Changing a minibinder against a PAS domain-containing protein

The target was a PAS domain-containing protein from Alphaproteobacteria.

Target sequence: MGMLIFSRLAAPFGMWETHAGEPLQDTPDMMVELRDQWRECAAGPAIPRALDFTPVALRSIANNLALVDLRLGVEQARYLWAGQGLVKLFGPPLTGKLLSQCYSGKTLAEVRDAYRRMLELGGPVFSDRCFRVFTEKLGYHRLMLPLLDDTGEVGFAMLMILPKGGLRSASDWRCLEMELDLVEALRSTER

Starting binder sequence: SDEEAYEEVYEVLKKLKELIGENPAVKDKYQKELDRLFDDLENGGDIEDIKKKAIDIFKKLFGF

All structures and outcomes here were computed, and none was checked by experiment.

The first variant changed G to S at binder position 63, in the C-terminal loop, and predicted affinity increased. Glycine had offered only a backbone hydrogen bond to target R129. Serine kept it, added another to target Y140 and packed against target Y103, suggesting that a small side chain filled unused space. This became the working design.

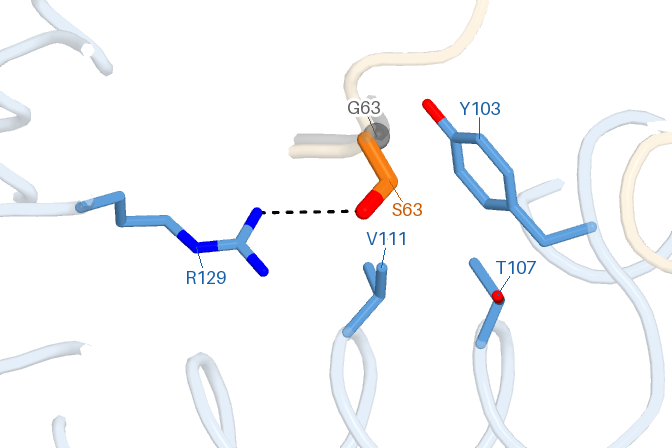
G to S at position 63 near target Y103 and R129, with the old side chain gray, the new one orange and target residues blue. Only one of the repeated predictions is pictured each time, with dashes for its possible hydrogen bonds; the discussion ignores those that don't recur across predictions.

Changing V to L at position 12, in helix 1, was expected to reduce affinity sharply. Valine had rested against target P12 and F134. Leucine traded P12 for V133, and binder I55 lost touch with target F134. The longer side chain may have crowded this hydrophobic patch.

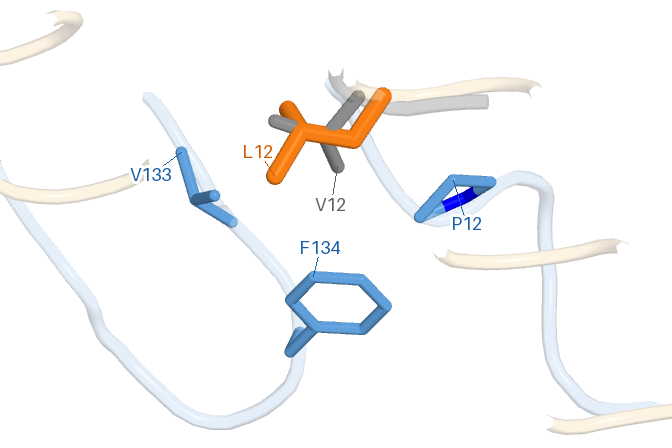
V to L at position 12, beside target P12, V133 and F134.

K to N at position 15, combined with K to S at position 59, left the ranking about the same. Asparagine lay against target F13 as lysine had, while serine in helix 3 only grazed target L138, where lysine had packed. These exact side chains seemed dispensable, but the working design was retained.

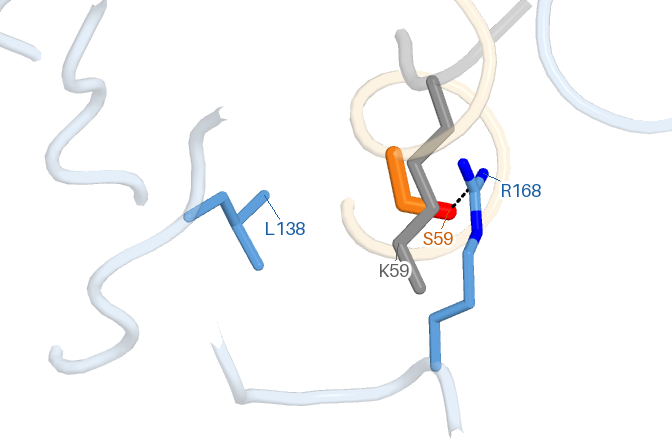
K to S at position 59, near target L138 and R168.

A variant with E to F at position 8 and F to M at position 64 came out behind in the prediction. The new F8 kept the contact with target P12 and added target F6. Methionine preserved the terminal residue's backbone hydrogen bonds and its place among target L86, F90, L94, L159 and I161. The contacts offered no clear explanation, and either change could have been responsible.

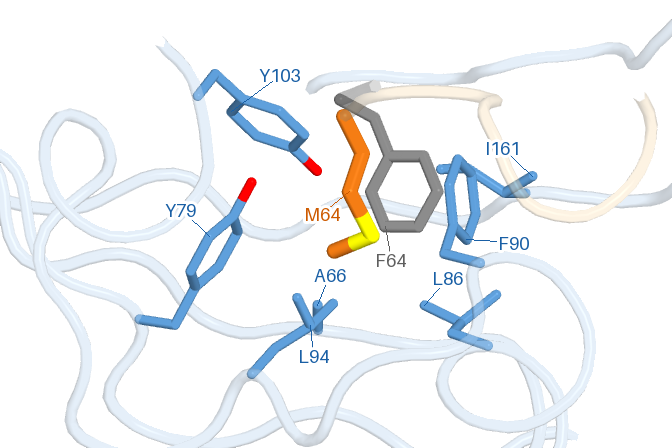
F to M at position 64, among target Y79, L86, F90, L94 and I161.

With E to K at position 22, at the end of helix 1, predicted affinity decreased steeply. Glutamate had packed against target K106 and T107 and hydrogen-bonded to both the backbone and side chain of T107. Lysine kept only backbone bonding to target S104. A carboxylate can accept hydrogen bonds that lysine's amine cannot, and a positive charge near target K106 was probably unfavorable too.

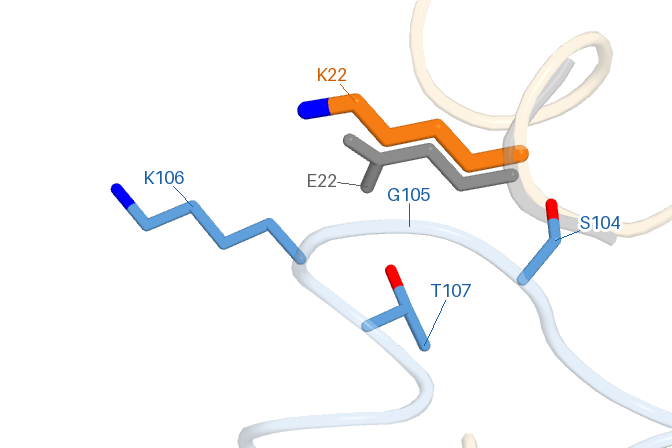
E to K at position 22, beside target S104 to T107.

N to V at position 23, in the loop after helix 1, made no appreciable difference to the prediction. Asparagine had only brushed the target. Valine packed against target P92 and Y103, but binder P24 lost target C102, so gain and loss may have cancelled. The change was not kept.

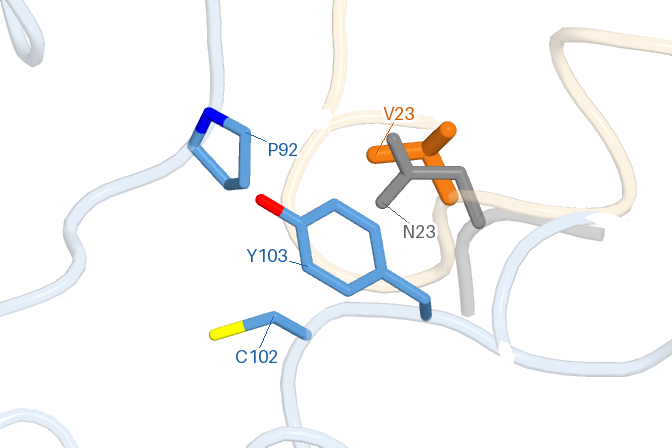
N to V at position 23, near target P92, C102 and Y103.

Pairing E to K at position 22 with F to A at position 64 ranked far worse. No reliable binding arrangement emerged, so new contacts could not be read. Alanine would be expected to leave the terminal pocket largely empty, but the lysine had been costly alone, and alanine's share was unknown.

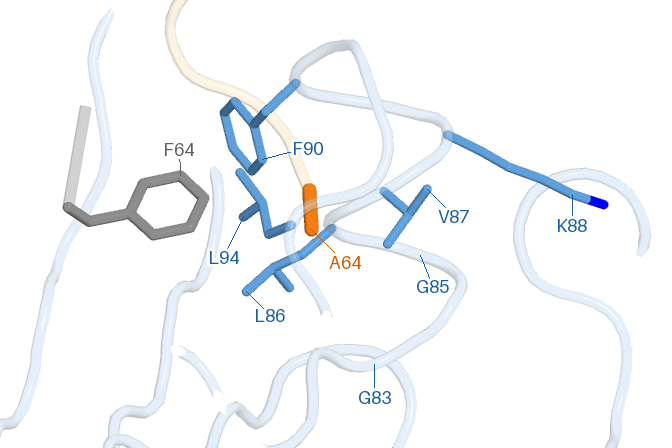
F to A at position 64 near target L86, F90 and L94, with the variant laid onto the earlier design's pose.

K to I at position 15 together with A to E at position 25 was expected to reduce affinity greatly. Isoleucine stayed against target F13, and glutamate formed a salt bridge with target K97, which alanine had scarcely reached. However, binder P24 lost target C102 and Y103, and binder F64 lost its hydrogen bond to target Y79. The salt bridge apparently did not compensate, though neither change could be blamed alone.

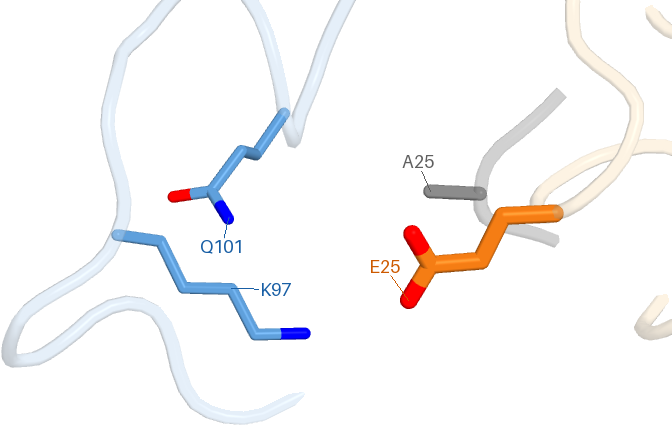
A to E at position 25 near target K97 and Q101, with the old binder laid onto the new pose.

F to N at position 64 fell far behind in the prediction. Phenylalanine had sat among target L86, F90, L94, L159 and I161, with its backbone hydrogen-bonded to target Y79, Y103 and Y115. Asparagine made only glancing contacts, and binder F58 also lost target F131 and L138. A small polar side chain probably could not anchor the terminus in so hydrophobic a pocket.

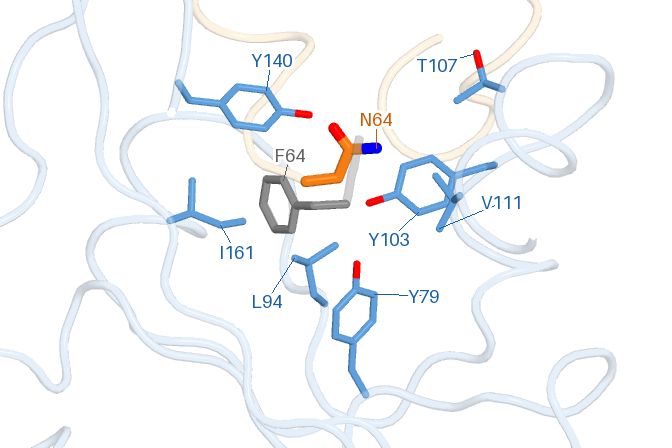
F to N at position 64, near target Y79, L94, Y103, Y140 and I161.

When K to R at position 15 accompanied E to K at position 22, the variant ranked much worse. The complex could not be modelled with confidence. Loss of the glutamate's bonds to target T107 was a plausible cause, leaving the effect of arginine unresolved.

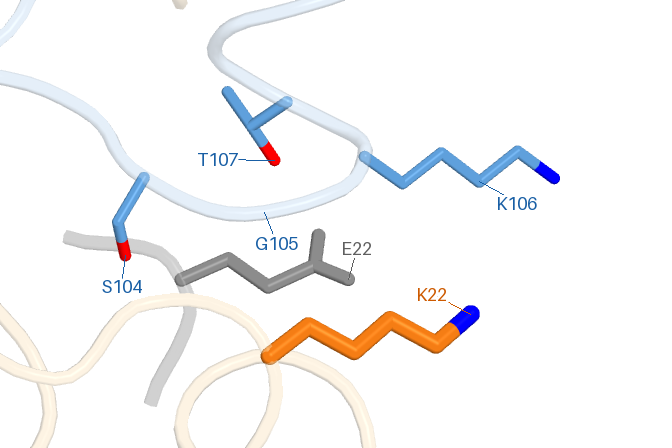
E to K at position 22, with target S104, G105, K106 and T107.

A to M at position 25 and F to V at position 62, made together, were expected to enhance affinity. Where alanine had made little contact, methionine packed against target P92, K97, Q101 and C102, probably helped by its long, flexible side chain. Valine kept target Y140 but gave up the phenylalanine's contacts with F90 and F131. Binder K59 also gained a hydrogen bond to the backbone of target G166. Neither change was tested alone, and both joined S63 in the working design.

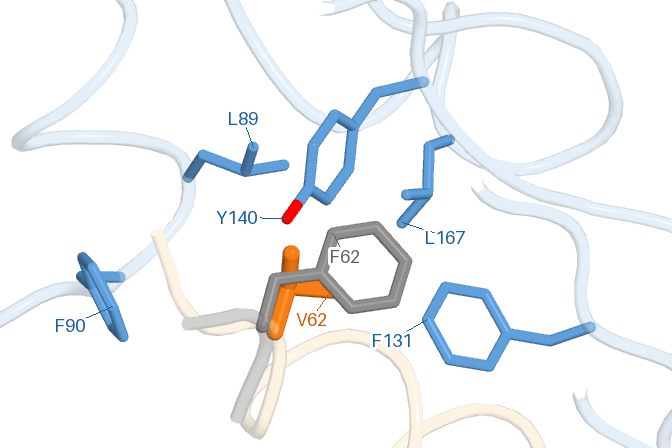
F to V at position 62, near target F90, F131 and Y140.

After I to V at position 55, in helix 3, predicted affinity was essentially unchanged. Valine met the same target residues, V133, F134 and E136, so isoleucine's extra carbon seemed to add little. The working design kept I55.

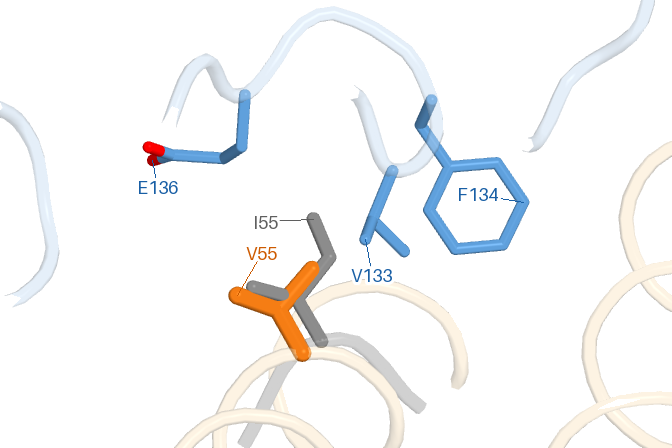
I to V at position 55, against target V133, F134 and E136.

E to Q at position 18, in helix 1, ranked level with the working design and was not adopted. Glutamate had made no lasting contact, and glutamine merely skimmed target K106. Charge appeared to matter little at this peripheral position.

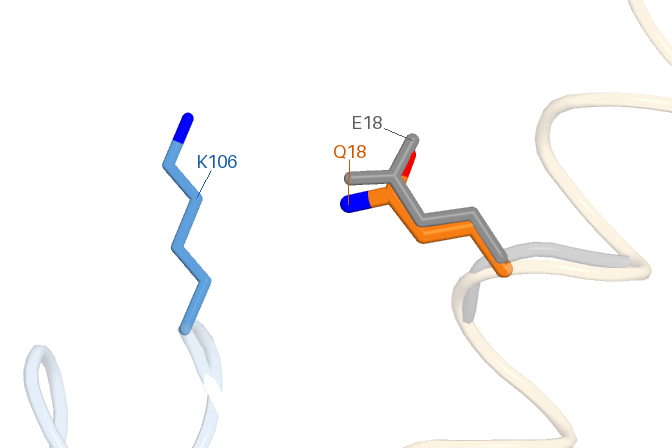
E to Q at position 18, near target K106.

The prediction hardly moved for P to L at loop position 24. Leucine kept proline's packing against target C102 and Y103, reached S104 and formed a backbone hydrogen bond with C102, plausibly through the amide hydrogen that proline lacks. Losses elsewhere may have offset this, as binder G21 no longer bonded to target S104 and binder V26 left target P92. Proline stayed.

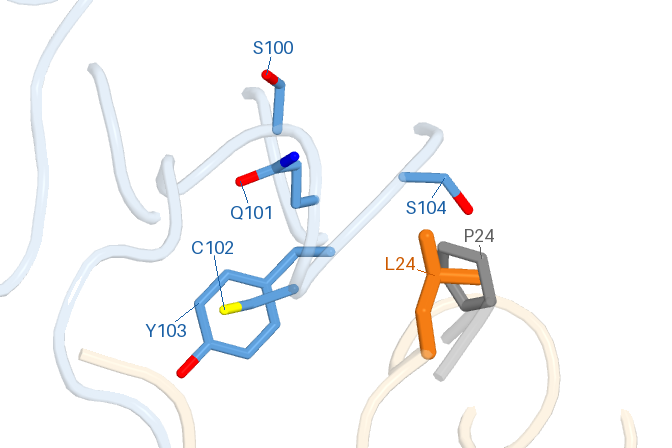
P to L at position 24, beside target C102, Y103 and S104.

Predicted affinity decreased greatly with E to R at position 8 plus E to I at position 22. Arginine kept target P12, lost F134, and gained L9 and a hydrogen bond to the backbone of A10. Isoleucine, like lysine before it, retained only backbone bonding to target S104. This suggested that losing glutamate's hydrogen bonds mattered even without a positive charge at position 22, although the arginine might have contributed.

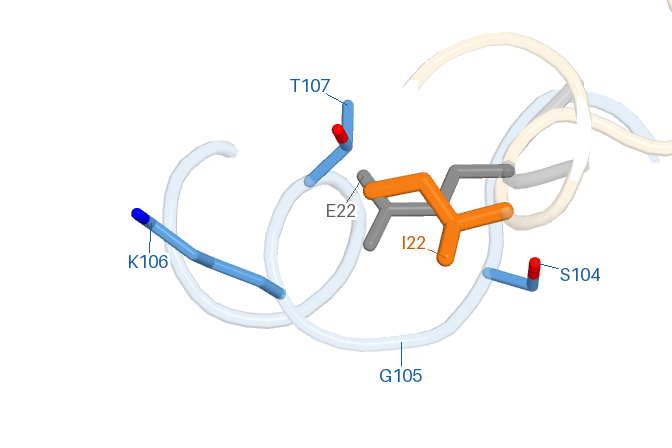
E to I at position 22, beside target S104 to T107.

V to Q at position 12 ranked worse. Glutamine kept target F134 but exchanged P12 for F13, while binder F58 and F64 lost target L138 and F90, respectively. Both leucine and glutamine were longer than valine and both lost target P12, which pointed to a need for a compact side chain.

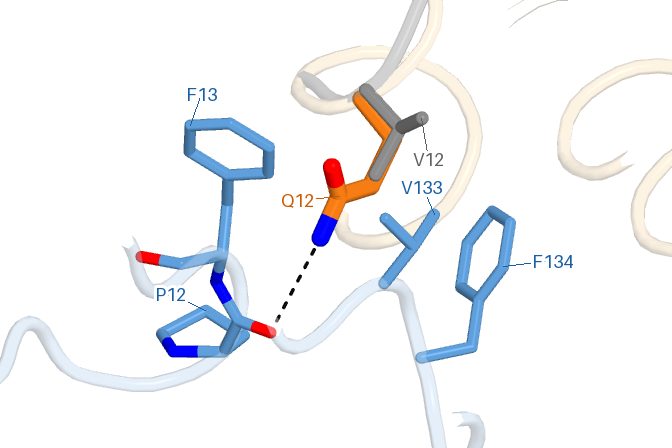
Target P12, F13, V133 and F134 around V to Q at position 12.

V to T at position 9 with Y to L at position 10, both in helix 1, came out about even in the prediction. Threonine, similar in shape to valine, still packed against target F134, and neither residue at position 10 made consistent contact. The changes were not carried forward.

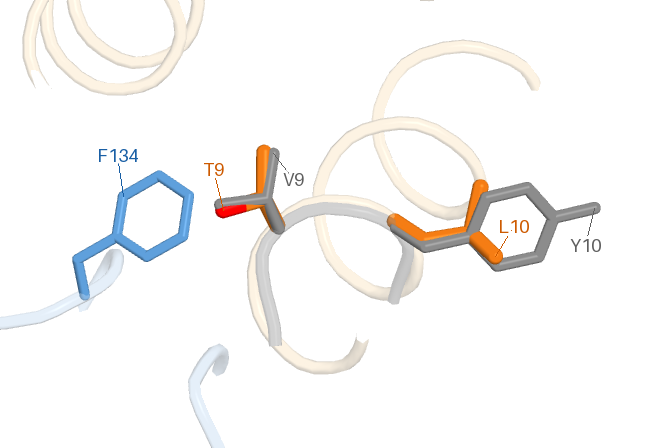
V to T at position 9 and Y to L at position 10, with target F134.

The best design overall carried G to S at position 63, A to M at position 25 and F to V at position 62. It ranked far better than the start and had a confidently predicted interface.

Final binder sequence: SDEEAYEEVYEVLKKLKELIGENPMVKDKYQKELDRLFDDLENGGDIEDIKKKAIDIFKKLVSF

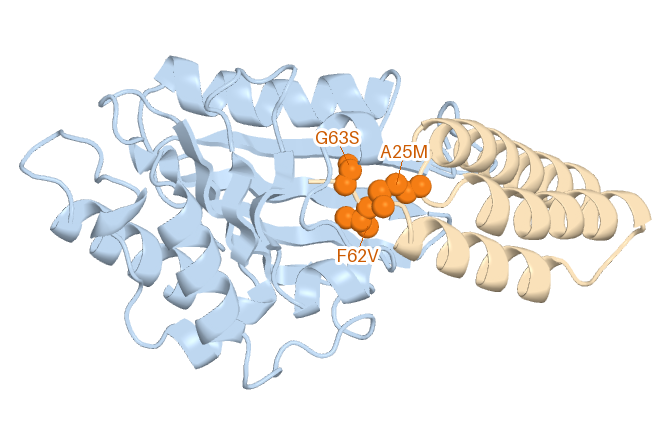
The final complex, with the target pale blue, the binder pale orange and side chains that differ from the start as orange spheres.

For this target, the predictions favored glutamate at binder position 22 to hydrogen-bond with target K106 and T107, a large hydrophobic residue such as phenylalanine at 64 for the pocket around target L86, F90 and I161, and a compact valine at 12 against target P12 and F134. They also favored a small serine at 63 beside target Y103 and, as a pair, a long nonpolar methionine at 25 with a smaller valine at 62. Binder I55 and F58 supplied further hydrophobic packing around target V133, while positions 9, 10, 18, 23, 24 and 55 tolerated the substitutions tried. The predictions argued against replacing E22, putting a small polar residue at 64 or lengthening the side chain at 12, and gave little reward to new contacts that came at the expense of existing ones.